# Side-chain swaps in a nanobody against a DUF951 protein

The target was a DUF951 domain-containing protein from the Terrabacteria group.

Target sequence: MAEKLYIGDVVEMRKAHPCGGTLWTVVRVGADIGLVCQTCGRRVLLPRRRFAHQAKRFVARGSPPEGAADETK

Starting nanobody, numbered sequentially along the chain: EVQLLESGGGEVQPGGSLRLSCAASGFTVSKNLMSWYRQAPGKQREWVSHIFAAGVTIYAESVKGRFTISRDNAKNTLYLQMSSLRAEDTAVYYCARFNSINPKIDSVWGQGTLVTVKP

This is the structural model for those sequences.
Amino acid sequence: MAEKLYIGDVVEMRKAHPCGGTLWTVVRVGADIGLVCQTCGRRVLLPRRRFAHQAKRFVARGSPPEGAADETK
Amino acid sequence: EVQLLESGGGEVQPGGSLRLSCAASGFTVSKNLMSWYRQAPGKQREWVSHIFAAGVTIYAESVKGRFTISRDNAKNTLYLQMSSLRAEDTAVYYCARFNSINPKIDSVWGQGTLVTVKP
Repeated sequence: MAEKLYIGDVVEMRKAHPCGGTLWTVVRVGADIGLVCQTCGRRVLLPRRRFAHQAKRFVARGSPPEGAADETK
Repeated sequence: EVQLLESGGGEVQPGGSLRLSCAASGFTVSKNLMSWYRQAPGKQREWVSHIFAAGVTIYAESVKGRFTISRDNAKNTLYLQMSSLRAEDTAVYYCARFNSINPKIDSVWGQGTLVTVKP
């Protein structure tokens, strides 16, 4: 998965969290990707490479961070 | 049958407040990822807020500090409390549910409720 990540993105992960949920929301975009499990609220940081390997698809898109290029198409 | 029905939209002056409601049927709001999106005329749909099943909330930067997402489990209803409204908040607001248990059943969306902030 090579698409640019935004805070608020909802991503389906290839493996379910132990709580049974597979949906995670991006809450931080930096050198690592901050994620929160929608089911149990657990927070994790993943290196971008590991995130790209584990993410299956975007379920919904969030918003670009303030000051980012406005390229939504 | 899964349905979402938004209400509470209307006209408001800048700086004013509105509370939007989203009545859910066919599923339990508190067990799902619930969200608000909005679409202004001529623009793409924009994410506003999520509330997780676990109760964690997160907001788009443009609304943080002004909007509050919440839910009432007894009424199976999602809310968006909007305050300090601005002209750029004018849009049709949609609630949505995202299903984490069956990834092949995608999002469910309501019909939308119009919020107009008069200049």

All structures and effects on binding were computed, and none was tested by experiment.

## CDR3 and the target's R57 to A60 strand

The first variant, D106S in the nanobody's CDR3, came out level with the starting sequence in the prediction. D106 had formed a salt bridge with target R57, whereas serine found no lasting partner. The charge pair apparently added little, as often happens when water competes for both groups. The parent sequence, meaning the best design so far, stayed unchanged.

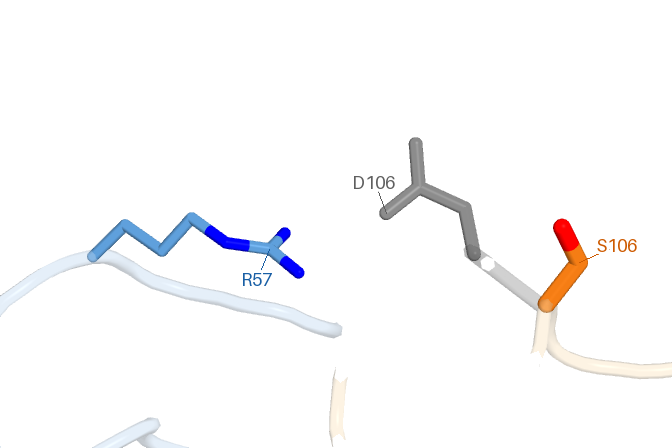
D106S beside target R57, with the old side chain in gray, the new one in orange and the target in blue. The close-ups each come from a single predicted structure, whose polar contacts are dashed; the text counts only contacts that most of the models share.

F98G, also in CDR3, was predicted to destabilize the complex severely. The phenylalanine ring had rested against target V59 and A60, and with glycine the nanobody could not be placed reliably. Losing that nonpolar bulk, and perhaps loosening the loop, was the likely cause. F98 was retained.

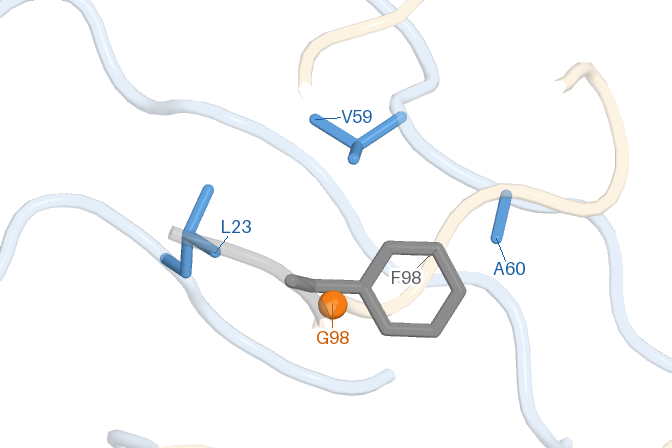
F98G superimposed on the parent's pose, with target L23, V59 and A60.

The CDR3 swap P103T left predicted binding about the same. Proline had grazed target E12 and R57, while threonine brushed only E12. Nearby, binder S100 gained a hydrogen bond to target T22 and binder I105 met target E12, but these additions brought no net advantage, and the swap was not kept.

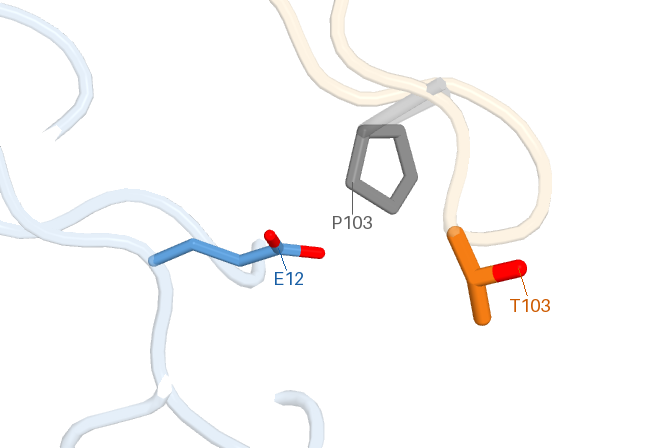
P103T near target E12, with the old binder superimposed on the new pose.

## CDR2 and CDR3 around target Q38

F52T, in CDR2, came out ahead in the prediction and entered the parent sequence. Phenylalanine had lain across target T25, V36 and Q38, and threonine kept only Q38. However, binder V56 now packed against target V36, and framework E46 against target P64. The bulky ring may have kept neighboring residues from settling onto the target, so a side chain that touches more is not always a better fit.

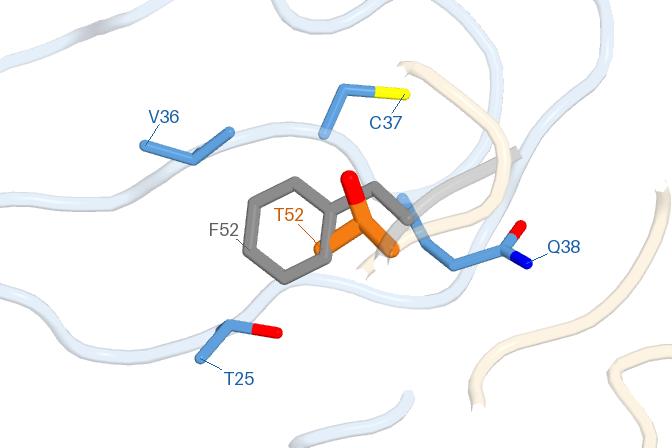
F52T with target T25, V36, C37 and Q38.

Combining T52N in CDR2 with S100M in CDR3 put the next variant far behind in the prediction. In the parent sequence, T52 had leaned on target Q38 and S100 on target L23. The variant gave no dependable model of the complex, so its contacts could not be read and neither swap could be singled out. Both were dropped.

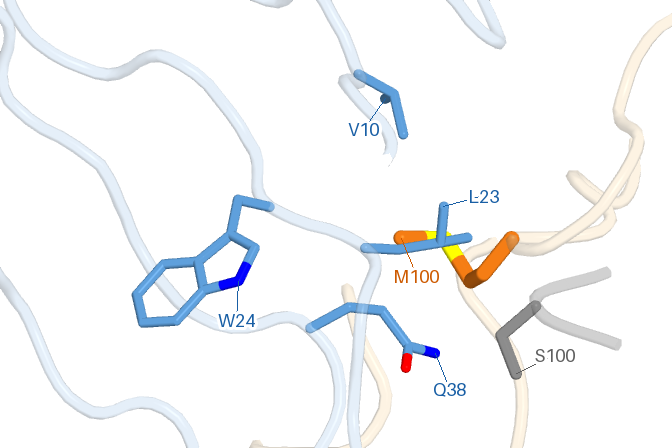
S100M superimposed on the parent's pose, with target V10, L23, W24 and Q38.

## CDR3 across target E12, R57 and V59

P103G was predicted to stabilize the complex and was carried forward. Where proline had only skimmed target E12, the glycine backbone formed a hydrogen bond with target R57. Binder I105 settled against target R57 and V59, and binder S100 traded its packing on target L23 for a hydrogen bond to target E12. The contact between framework E46 and target P64 disappeared. Since threonine here had made no difference in an earlier background, the benefit probably came from glycine's unusual backbone freedom more than from simply removing proline.

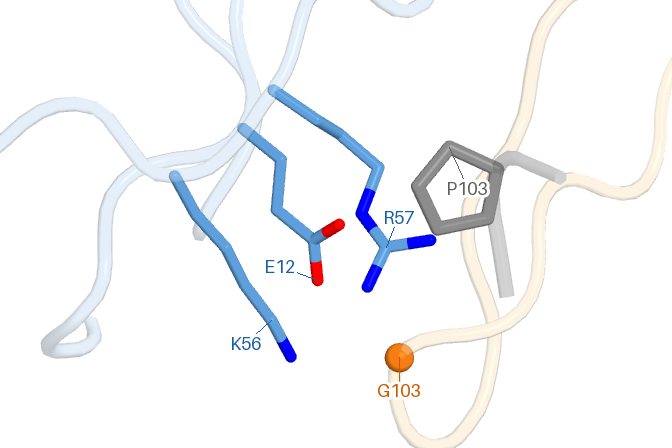
P103G with target E12, K56 and R57, the old binder superimposed on the new pose.

With F98Y, the nanobody fell behind in the prediction, so phenylalanine stayed. Both rings lay against target V59 and A60, leaving the result unexplained by contacts alone. One possibility is that the added hydroxyl was costly to accommodate beside this nonpolar patch.

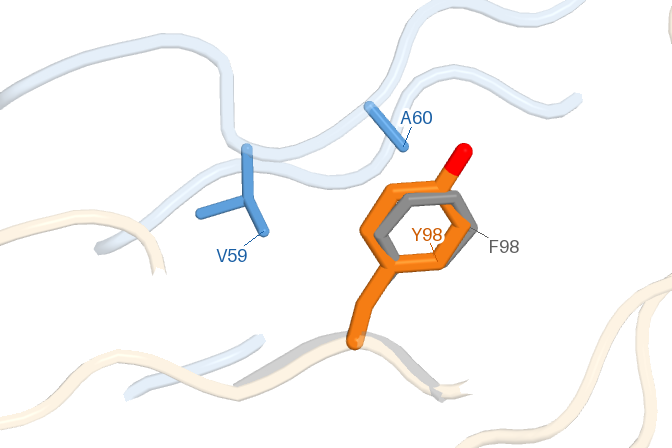
F98Y with target V59 and A60.

## The CDR2 backbone

A53S neither stabilized nor destabilized the modeled complex appreciably and was not adopted. Alanine had packed against target Q38 and hydrogen-bonded to it through the backbone. Serine preserved those bonds and replaced the packing with hydrogen bonds to the backbone of target Q38 and T39. A hydroxyl must give up water to make such bonds, which may have canceled the gain.

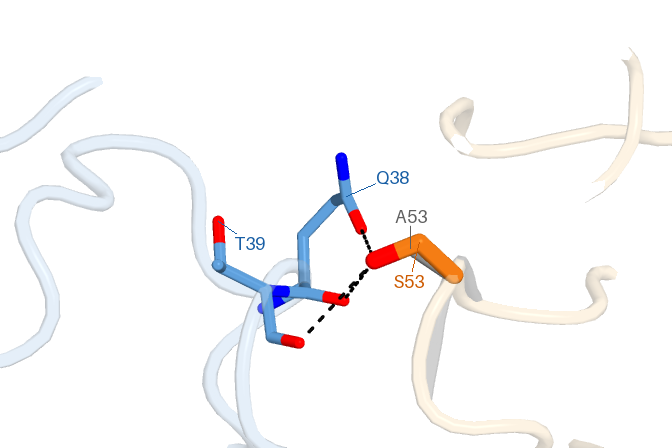
A53S with target Q38 and T39.

## The base of CDR3

The pair F98M and S107T finished even with the parent sequence in the prediction. Methionine kept the ring's contact with target A60 but not with V59, which both serine and threonine at binder position 107 only grazed. Binder I105 also lost its packing against target R57. A flexible nonpolar chain thus seemed an acceptable substitute for the ring, at least in this pairing, though neither swap was kept.

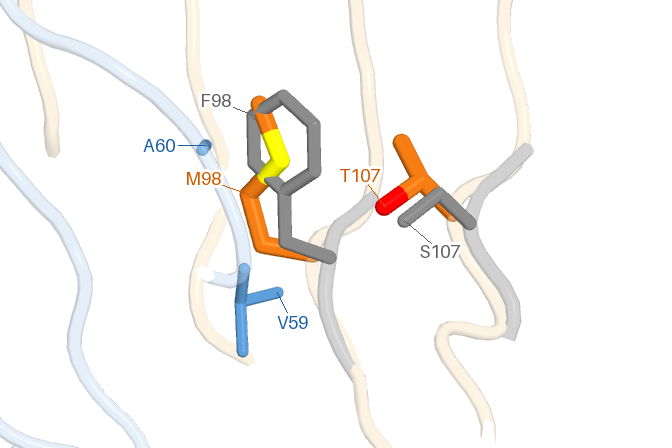
F98M and S107T with target V59 and A60.

N99D made no appreciable difference to predicted binding and was set aside. Asparagine and aspartate both sat at the fringe of target L23 and V59, probably too loosely engaged for the new charge to matter.

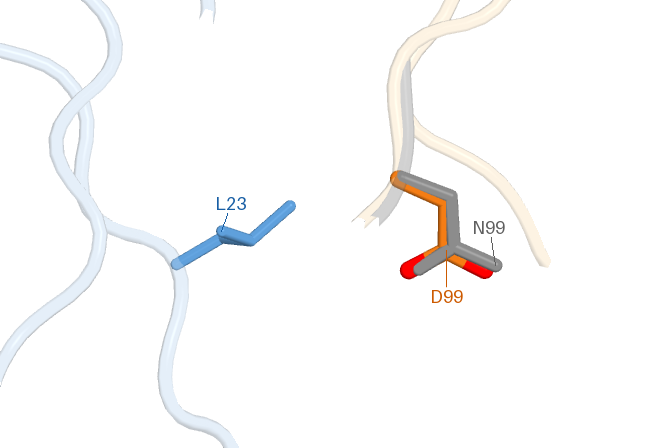
N99D beside target L23.

At the same position, N99T also tied with the parent sequence in the prediction. Threonine kept a faint contact with target L23 and lost the one with V59. N99 remained, although the two variants together suggested that this side chain contributed little to the interface.

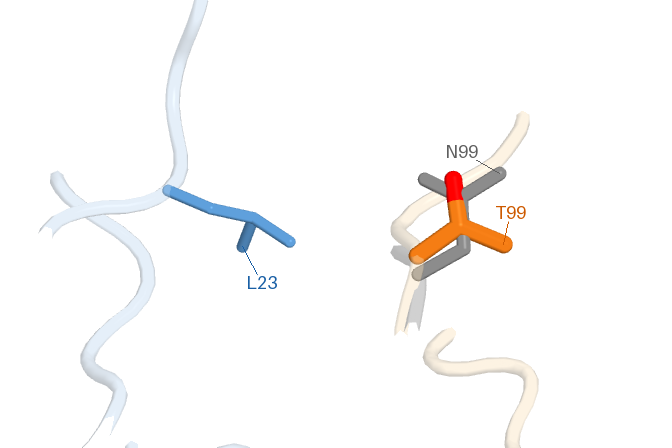
N99T beside target L23.

## The loops across the target's strands and Q38

A53P in CDR2 was predicted to destabilize the complex and was discarded. Proline still packed against target Q38, but alanine's backbone hydrogen bonds to that residue vanished, as did the packing of binder L33 against it. Proline lacks an amide hydrogen and restricts the backbone, which plausibly explains why it was penalized where serine was tolerated.

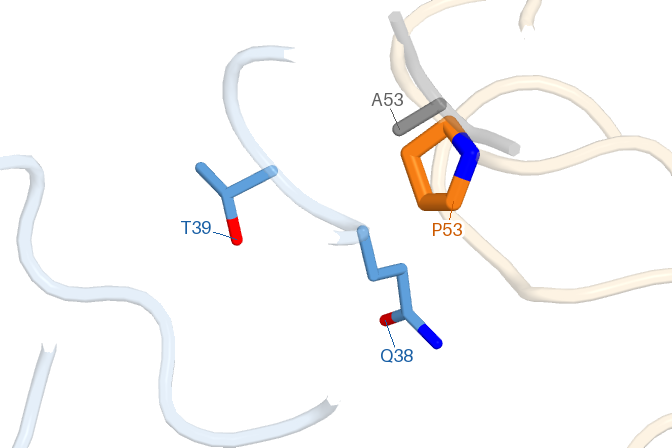
A53P with target Q38 and T39.

A variant carrying N32S in CDR1 and S100Y in CDR3 came out behind in the prediction and went no further. Binder position 32 hardly reached target Q38 with either residue. Tyrosine kept the hydrogen bond that S100 had made to target E12 and added packing against target E12 and L23. These contacts did not explain the setback, and neither swap was tested alone.

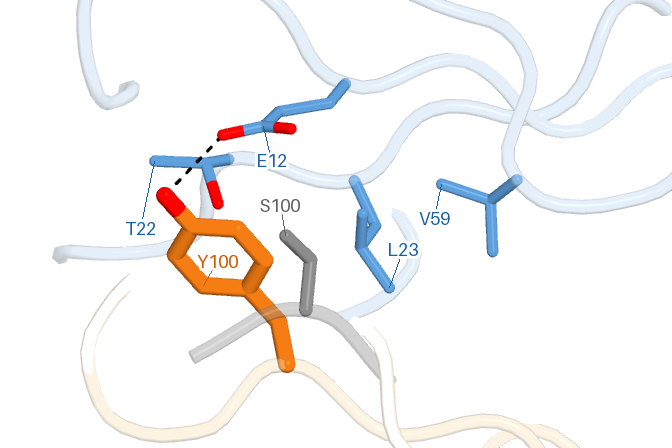
S100Y with target E12, T22, L23 and V59.

Together, V56Y in CDR2 and I105Y in CDR3 destabilized the modeled complex, and neither was retained. Y56 extended valine's contact with target V36 to include V27, but Y105 lost isoleucine's hold on target R57 and V59 without finding a steady replacement. Elsewhere, binder I58 reached target I7 and binder S100 reached target L23. The loss at position 105 may have outweighed these gains, although the pairing left that uncertain.

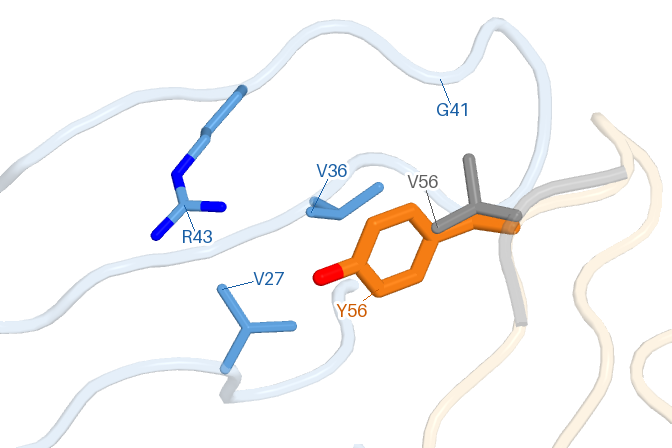
V56Y with target V27, V36, G41 and R43.

For F98I in CDR3, the prediction was essentially unchanged, and so was the parent sequence. Isoleucine packed against target V10 and A60 instead of V59 and A60. Binder S100 picked up target V59, while binder I105 let go of target R57. Alongside the glycine, tyrosine and methionine variants, this suggested that position 98 needed nonpolar bulk but not necessarily a ring.

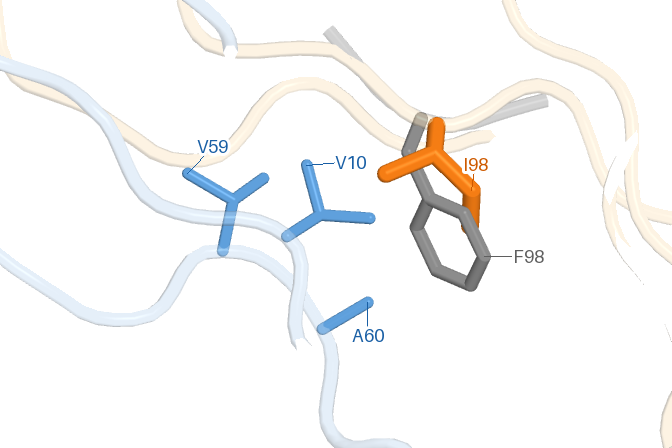
F98I with target V10, V59 and A60.

T52L in CDR2 and S100V in CDR3 together came out ahead in the prediction, and both joined the parent sequence. Leucine kept threonine's contact with target Q38 and added V36, perhaps filling the space more comfortably than the original rigid ring. Valine replaced serine's hydrogen bond to target E12 with packing against the same residue, a reminder that glutamate offers nonpolar carbons as well as a charge. Either swap, or both, could have supplied the benefit.

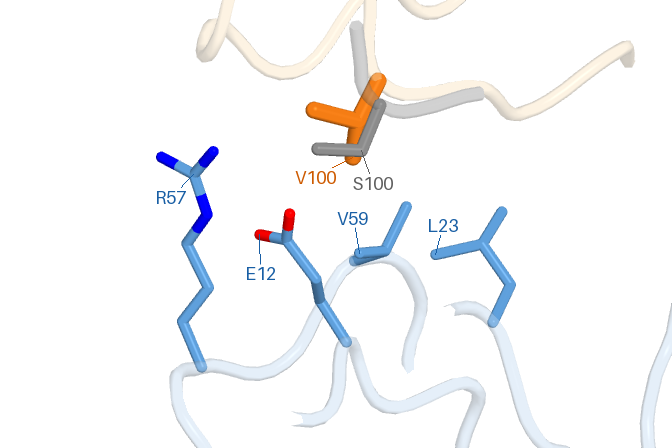
S100V with target E12, L23, R57 and V59.

The adjacent CDR2 swaps A53P and A54D were predicted to destabilize the complex strongly and were rejected. Both alanines had made backbone-to-backbone hydrogen bonds with target Q38, and A54 had also touched target C40. In their place, proline merely packed against target Q38 and aspartate formed a salt bridge with target R43. Binder H50, L52 and V56 lost their packing on target V10, Q38 and V36, respectively. The new charge pair apparently could not offset this wider disruption. A53P had already been unfavorable alone, but the share due to A54D remained unknown.

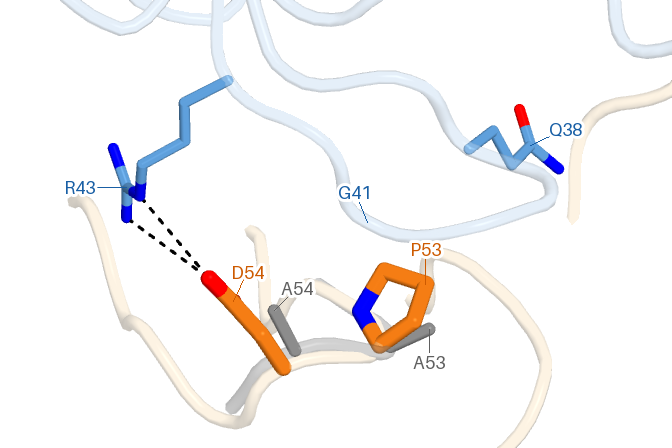
A53P and A54D with target Q38, G41 and R43, the old binder superimposed on the new pose.

## The interface as a whole

The best design was the variant made with T52L and S100V. It differed from the start by F52L, S100V and P103G, came out far ahead of it in the prediction, and had a confidently modeled interface.

Final sequence: EVQLLESGGGEVQPGGSLRLSCAASGFTVSKNLMSWYRQAPGKQREWVSHILAAGVTIYAESVKGRFTISRDNAKNTLYLQMSSLRAEDTAVYYCARFNVINGKIDSVWGQGTLVTVKP

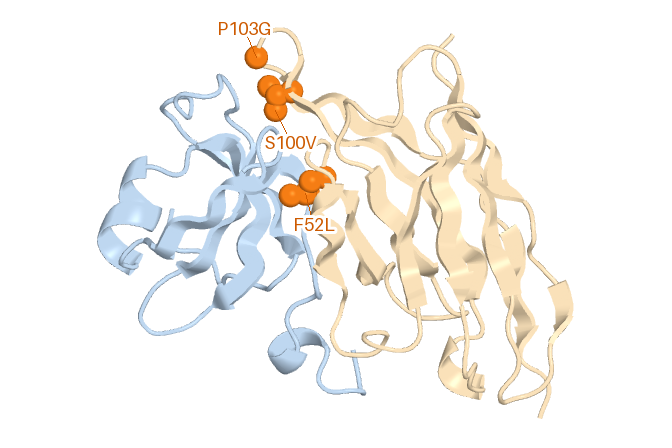
The final complex, with the target in pale blue, the binder in pale orange and the side chains that differ from the start as orange spheres.

The predictions favored a binder whose CDR2 backbone could hydrogen-bond to target Q38, with alanine or serine at position 53 and alanine at 54. Beside them, threonine was preferred to phenylalanine at 52, and leucine there did better still when paired with valine at 100. In CDR3, they favored a substantial nonpolar residue at 98 against target A60, and glycine at 103 with its backbone reaching target R57. Binder V56 and I105 supplied aliphatic packing. Binder L33, Y37, W47, H50 and I58 completed the interface but were never varied.

The swaps to avoid were glycine or tyrosine at 98, proline at 53 with or without A54D, and the pairs T52N with S100M, N32S with S100Y, and V56Y with I105Y. Positions 99 and 106 were indifferent to the swaps tried. Overall, the predictions for this target favored backbone hydrogen bonds and well-fitted nonpolar side chains over added tyrosines or salt bridges.